# Nanobody substitutions against human immunoglobulin superfamily member 10

The target, an Ig-like C2-type domain of this protein: PPVILEQRRQVIVGTWGESLKLPCTAKGTPQPSVYWVLSDGTEVKPLQFTNSKLFLFSNGTLYIRNLASSDRGTYECIATSSTGSERRVVMLT

The starting nanobody: QVQLVESGGGLVQAGGSLRLSCAASGRSISNFLVAWFRQAPGKEREFVAAVNWSGSTYYADSVKGRFTISRDNAKNTVFLQMNSLKPEDTAVYYCAAIDFGLYESDIRVEEYWGQGTQVTVSS

Predicted complex (target, then binder):
């Protein structure tokens, strides 16, 4: 089954106006795919800008531009493969 | 530190073309994600186009097929070729260079922004 190298649950304190990256490094055989789910349930697909705000890199890292209070909440990284799934939860405050 | 200077903006008629330049100084930006954003009065700043360190390009749906982003690392410069311009493309265009850093545990990114260049498309 997939393994995520980062902490399973993490709280991150953001500063308004700054930008962050949230890593999600998944390992396994077969190589797992990674996607992120926003607090409102929206799935972030790789290699796309979402709302001029978010960009998910192929290595699982989620870039969040220009933090605002509306960005607070829970972000879930989900790693899946034919052998199972694993998840990482980040609470952005 | 990185300083970015945009140039190439101006007034152009609908259907026309402009080429914007984003020249960087201070450090090489060859390993940065470089992006163009634009902001019309009373609107939020919106993504236009980006090019990453490997040369992969990304475009907003509203500009696909009309705008082309490129980078010249030897000149430490990124370009935005804007063709088939429309009045709705009128905005201040900003160049941003984004350094994601070397280490996975560092959640902060460094962002550098230019001062912007005005593009006005008349009908």
């Amino acid at each position: 089954p997939p393994v995520i190298l980062e902490q399973r649950r993490q709280v991150i304190v953001g500063t308004w106006g700054e930008s962050l990256k949230l890593p999600c490094t998944a390992k396994g055989t077969p190589q797992p795919s990674v996607y992120w789910v926003l607090s409102d349930g929206t799935e972030v697909k790789p290699l796309q800008f979402t709302n001029s705000k978010l960009f998910l890199f192929s290595n699982g890292t989620l870039y969040i531009r220009n933090l605002a209070s509306s960005d607070r909440g829970t972000y879930e990284c989900i790693a899946t493969s034919s052998t199972g799934s694993e998840r990482r939860v980040v609470m952005l405050t | 530190q990185v300083q970015l200077v945009e140039s190439g903006g101006g007034l152009v008629q609908a259907g026309g073309s402009l080429r914007l330049s984003c020249a960087a100084s201070g450090r090489s930006i060859s390993n940065f994600l470089v992006a163009w954003f634009r902001q019309a009065p009373g609107k939020e700043r919106e993504f236009v186009a980006a090019v990453n360190w490997s040369g992969s390009t990304y475009y907003a749906d509203s500009v696909k097929g009309r705008f082309t982003i490129s980078r010249d690392n030897a000149k430490n410069t990124v370009f935005l070729q804007m063709n088939s311009l429309k009045p709705e493309d009128t905005a201040v265009y900003y160049c941003a260079a984004i350094d994601f850093g070397l280490y996975e545990s560092d959640i902060r990114v460094e962002e550098y922004w230019g001062q912007g260049t005005q593009v006005t498309v008349s009908s």

The site centres on target strands bearing Lys21, Phe49, Phe55, Phe57, Tyr63 and Arg65, with loop residues Ser19 and Ser52 alongside. Numbering is sequential along each chain, not by an antibody scheme. All structures and binding outcomes here are computed, not measured. Each mutant is built from and compared with the incumbent, the best design so far.

1. If F100Y and E104Q go into the binder, is the complex more or less stable? Less stable, by prediction. In CDR3, Phe100 lies against target Lys21, Phe57 and Tyr63 and makes a backbone hydrogen bond with Lys21, while Glu104 only grazes the target. The mutant has no reliable pose, and neither substitution can be blamed individually.

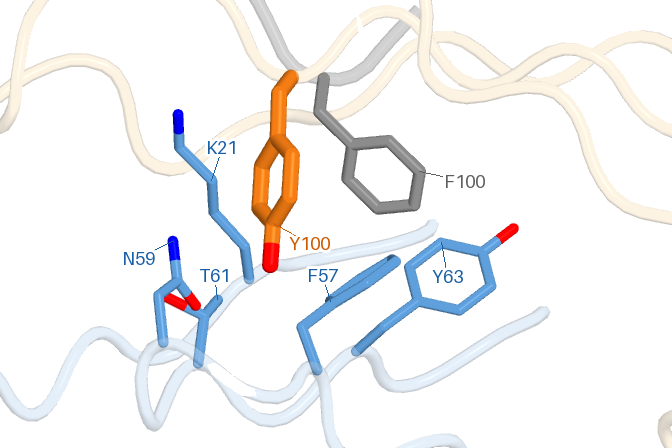
F100Y near target Lys21, Phe57, Thr61 and Tyr63, with old side chains gray, new ones orange and target residues blue. Here and below, any dashes link polar atoms that lie close in one sampled model; the text follows the consensus of the predictions, so the two can differ.

2. Where does E110L stand relative to the incumbent? About level in predicted binding. Neither side chain at this CDR3 position holds a steady target contact, which may explain the indifference. Binder Leu33 picks up target Phe57, but the starting design stays.

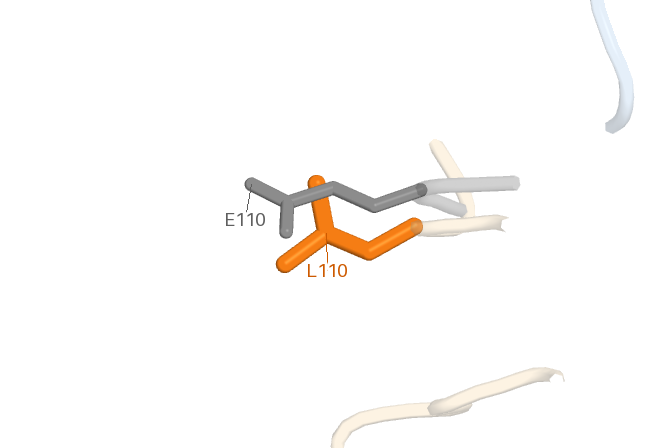
E110L, with no target residue close enough to draw.

3. Would you expect I98V with E111K to destabilise the complex? Yes, it is predicted to be greatly destabilised, with no trustworthy pose. In CDR3, Ile98 rests on target Tyr63, and Glu111 hydrogen-bonds to target Ser19 and Tyr63. Lysine cannot accept those bonds and valine has less reach, so either could contribute.

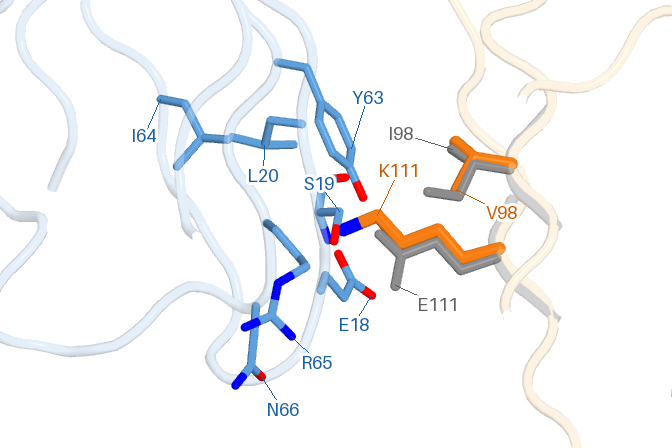
I98V and E111K on the incumbent's pose, near target Ser19, Tyr63 and Arg65.

4. Does F100W make the complex more or less stable? Less stable in the model, which finds no convincing pose. Tryptophan's larger ring may not fit where the binder's phenylalanine sits among target Lys21, Phe57 and Tyr63.

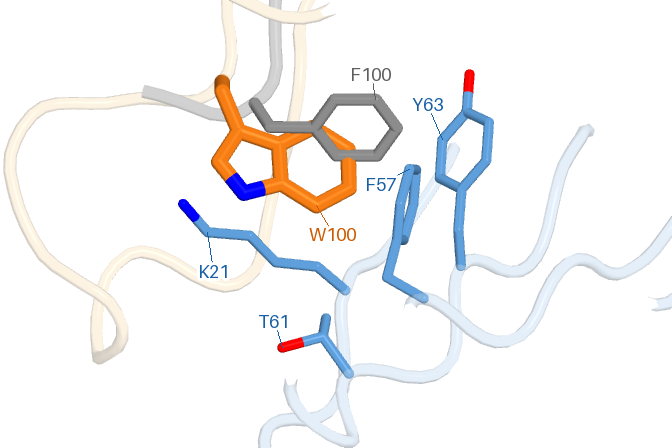
F100W near target Lys21, Phe57, Thr61 and Tyr63.

5. How does E111Y compare with the incumbent? It falls far behind in predicted binding and lacks a dependable pose. A bulky ring probably cannot reproduce the hydrogen bonds that binder Glu111 makes with the hydroxyls of target Ser19 and Tyr63.

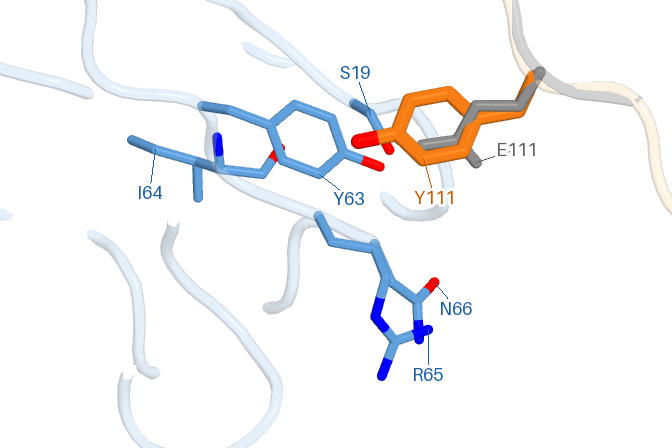
E111Y on the incumbent's pose, near target Ser19, Tyr63 and Arg65.

6. Are W53Y and G101W likely to destabilise the complex? Yes, severely, and no clear pose is predicted. Trp53 in CDR2 leans on target Phe57, and Gly101 in CDR3 brushes target Lys21. Shrinking the first could cost packing, while enlarging the second could crowd the loop; this mutant cannot separate the two.

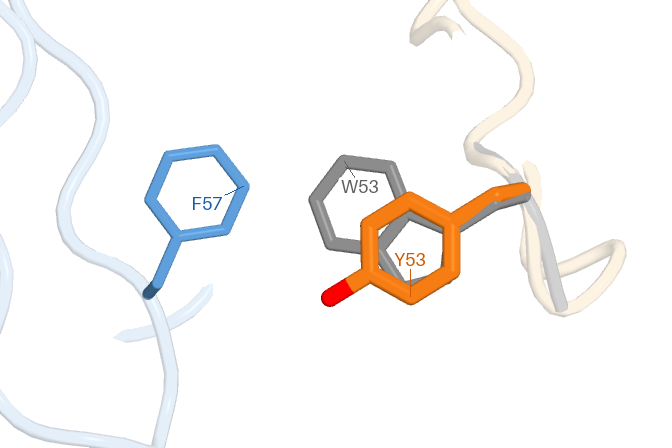
W53Y on the incumbent's pose, beside target Phe57.

7. With F100L in the binder, does stability rise or fall? It is predicted to rise. Leu100 keeps the backbone hydrogen bond with target Lys21 and the packing on Lys21 and Phe57, trading Tyr63 for Thr61. Binder Leu33 gains target Phe57, binder Asp106 gains a backbone hydrogen bond with Lys21, and binder Trp113 reaches target Arg65. A smaller hydrophobic side chain may let the nanobody settle closer. This mutant becomes the incumbent.

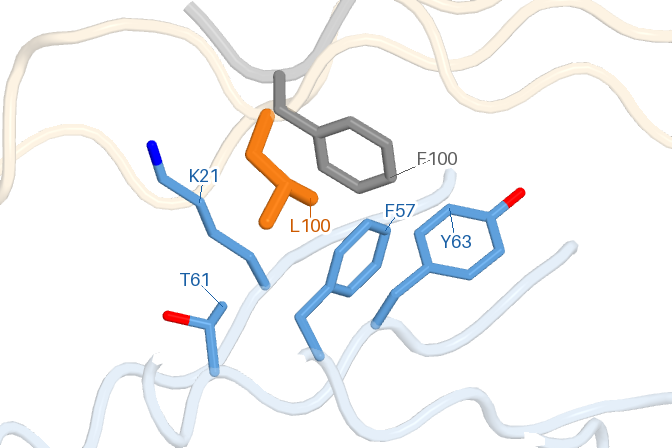
F100L near target Lys21, Phe57, Thr61 and Tyr63.

8. Where does G101D place the binder? Far behind the incumbent in predicted binding, without a credible pose. Binder Gly101 hardly meets target Lys21, so contacts explain little. Although aspartate might pair with that lysine, the loop may need glycine's small size or backbone freedom.

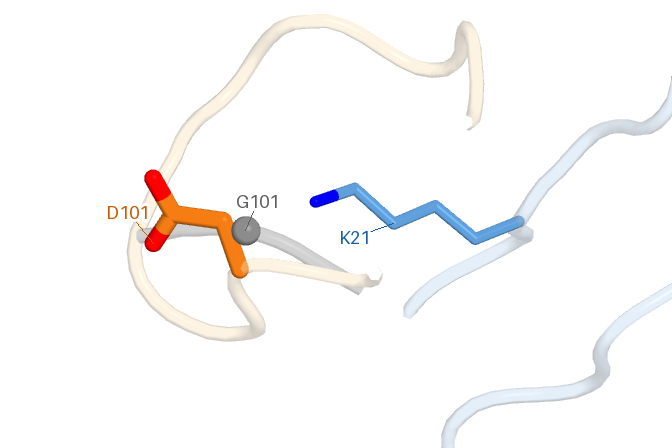
G101D beside target Lys21.

9. Should I98T destabilise the complex? Yes, according to the prediction. Binder Thr98 still touches target Tyr63, but binder Leu100 loses its packing on target Lys21. Binder Tyr103 also loses its backbone hydrogen bond to Lys21, while Gly101 gains one. The smaller, more polar threonine seems to shift CDR3.

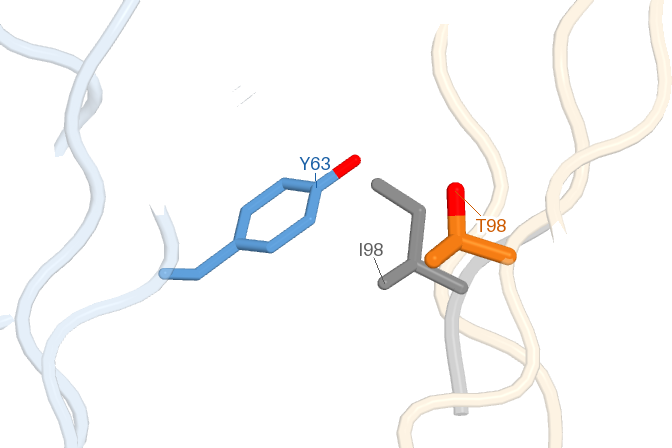
I98T beside target Tyr63.

10. If L33M and L102P go in together, is the complex more or less stable? More stable, as modelled. In CDR1, Leu33 contacts target Phe55 and Phe57, and the longer, flexible methionine adds Phe49. Position 102 in CDR3 has no lasting contact before or after, though proline could stiffen the loop. Binder Ile107 loses target Leu20. The credit cannot be divided, and both substitutions are carried forward.

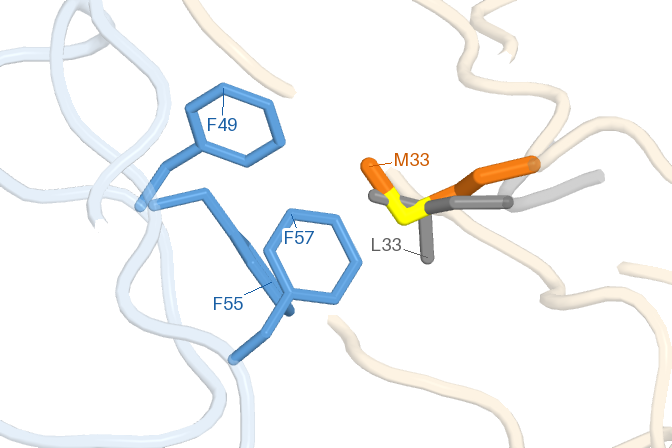
L33M near target Phe49, Phe55 and Phe57.

11. Where does Y58D stand against the incumbent? Ahead in predicted binding. In CDR2, Tyr58 lies on target Leu47 and Phe55; aspartate instead meets Gln48 and hydrogen-bonds to the backbone of Phe49. Binder Ala50 gains Phe49 and binder Ile107 recovers target Leu20, although binder Leu100 sheds a contact with target Tyr63. A short hydrogen-bond acceptor apparently suits this spot better than a ring. The substitution is kept.

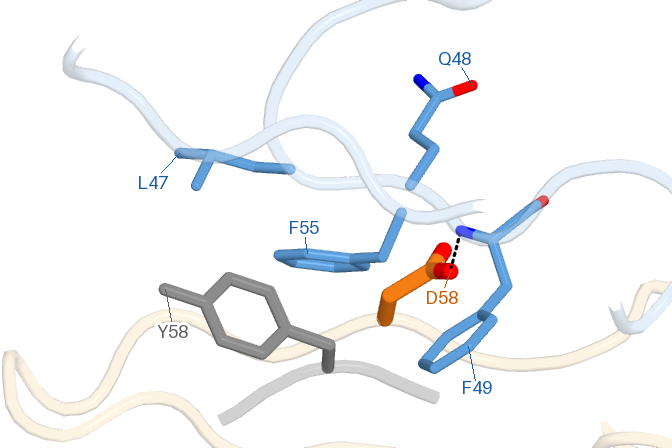
Y58D near target Leu47, Gln48, Phe49 and Phe55.

12. Would you expect M33K to destabilise the complex? Yes, the predicted loss is large, and no reliable pose remains. Binder Met33 nestles against target Phe49, Phe55 and Phe57. Lysine has similar reach, but burying its charge among those rings is probably costly.

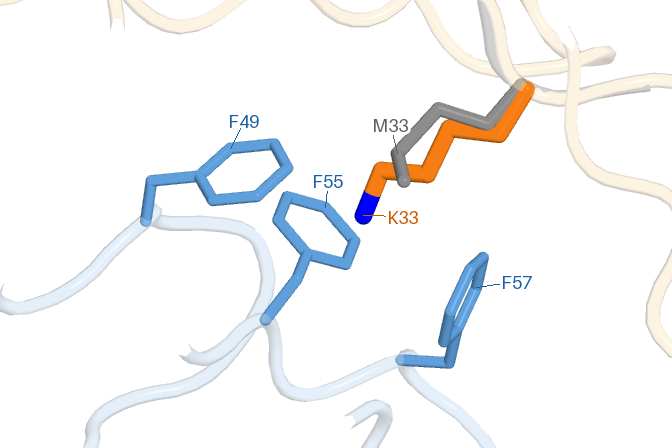
M33K on the incumbent's pose, near target Phe49, Phe55 and Phe57.

13. Do L100M and V109I leave the complex more or less stable? Much less stable by computation, with the pose uncertain. Binder Leu100 fits against target Lys21, Phe57 and Thr61, and binder Val109 against target Ser19, Leu20, Lys21 and Tyr63. Both substitutions remain hydrophobic, so shape may matter at one or both of these CDR3 positions.

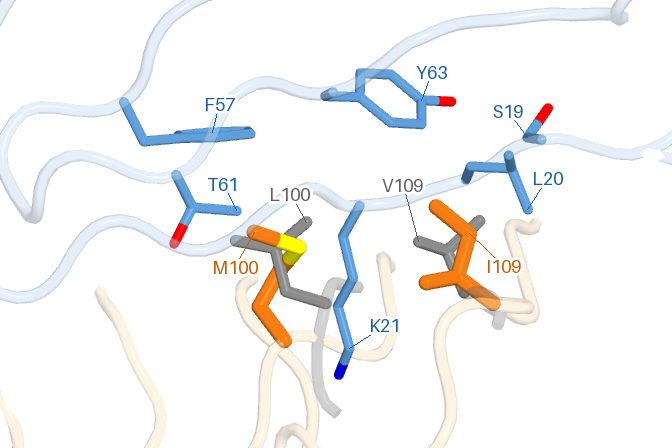
L100M and V109I near target Ser19, Leu20, Lys21, Phe57, Thr61 and Tyr63.

14. How does Y103F with I107T compare with the incumbent? Roughly level in predicted binding. Both CDR3 positions keep their backbone hydrogen bonds with target Lys21, which may explain the tolerance. Thr107 retains target Ile12 but gives up Leu20, and binder Glu104 loses target Pro23. The incumbent stays.

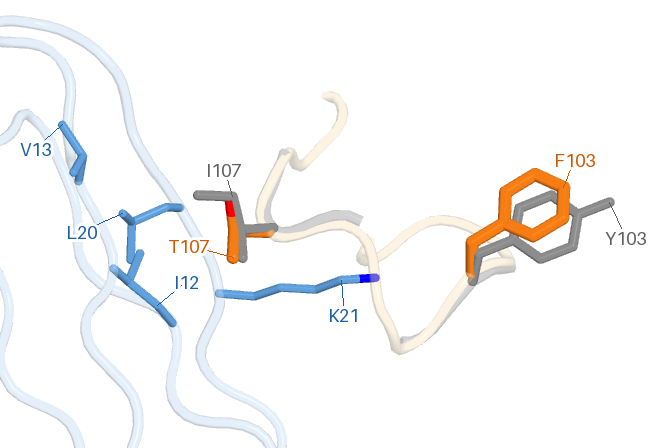
Y103F and I107T near target Ile12, Val13, Leu20 and Lys21.

15. Is D58G likely to destabilise the complex? Yes, a large loss is predicted. Binder Asp58's packing on target Gln48 and hydrogen bond to the Phe49 backbone disappear, leaving glycine only skimming target Leu47. Binder Ala50 loses Phe49 too. Aspartate's advantage therefore seems to involve its own contacts, beyond relief from tyrosine's bulk.

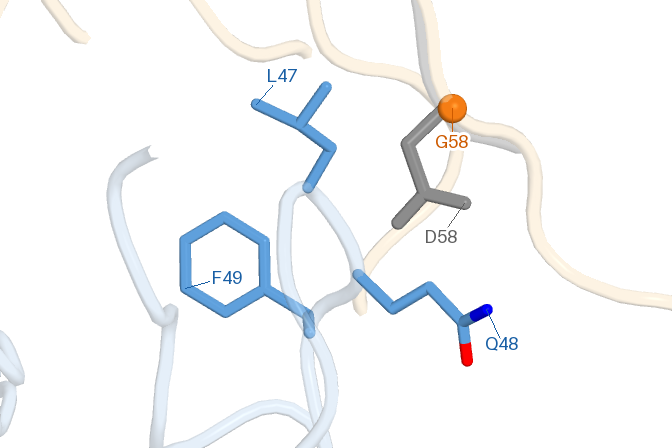
D58G near target Leu47, Gln48 and Phe49.

16. If M33L and L100F go into the binder, is the complex more or less stable? Far less stable in the prediction, with no convincing pose. They replace the methionine on target Phe49, Phe55 and Phe57 and the leucine on target Lys21, Phe57 and Thr61. The result agrees with the earlier gains but isolates neither position.

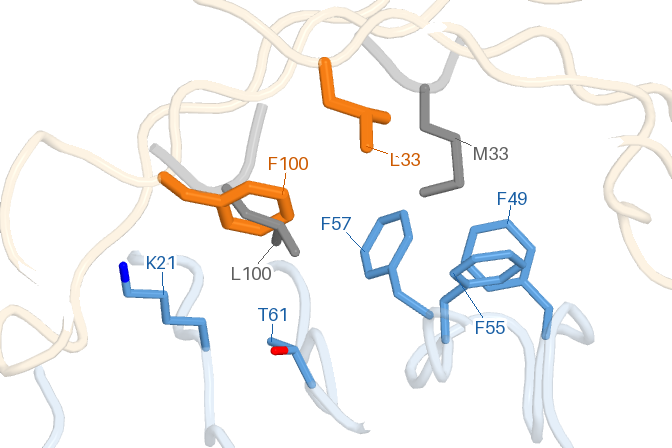
M33L and L100F near target Lys21, Phe49, Phe55, Phe57 and Thr61.

The best design carries L33M, Y58D, F100L and L102P. It has a confidently modelled interface and is predicted to bind far better than the start.

Its sequence: QVQLVESGGGLVQAGGSLRLSCAASGRSISNFMVAWFRQAPGKEREFVAAVNWSGSTDYADSVKGRFTISRDNAKNTVFLQMNSLKPEDTAVYYCAAIDLGPYESDIRVEEYWGQGTQVTVSS

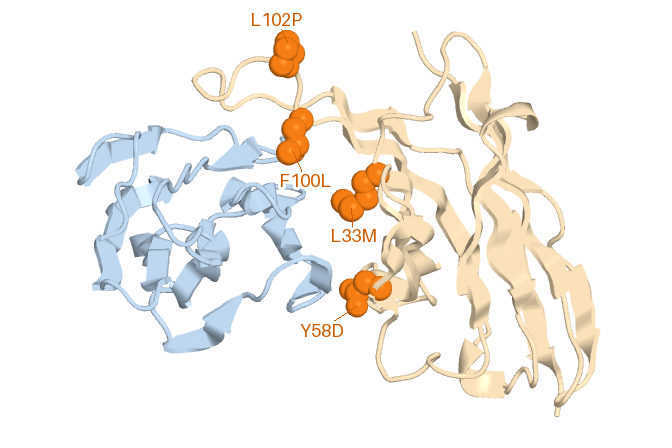
The final complex, with the target pale blue, the binder pale orange and side chains that differ from the start as orange spheres.

The predictions favor hydrophobic cover for the target's phenylalanines. Binder Met33 spans Phe49, Phe55 and Phe57, while binder Ala35, Phe37, Phe47 and Ala50 surround Phe49 and Trp53 meets Phe57. In CDR3, they favor leucine at 100 and retaining Ile98 and Val109 against target Tyr63.

Polar contacts complete the modelled interface: binder Asp58 bonds to the target's Phe49 backbone, and binder Glu111 to target Ser19 and Tyr63. Binder positions 100, 103, 106 and 107 engage target Lys21 through backbone hydrogen bonds. Modest changes at 103 and 107 appear tolerated, as does leucine at 110.

The predictions argue against lysine at binder position 33, glycine at 58, threonine at 98 and aromatic rings at 100, and against replacing Gly101 or Glu111.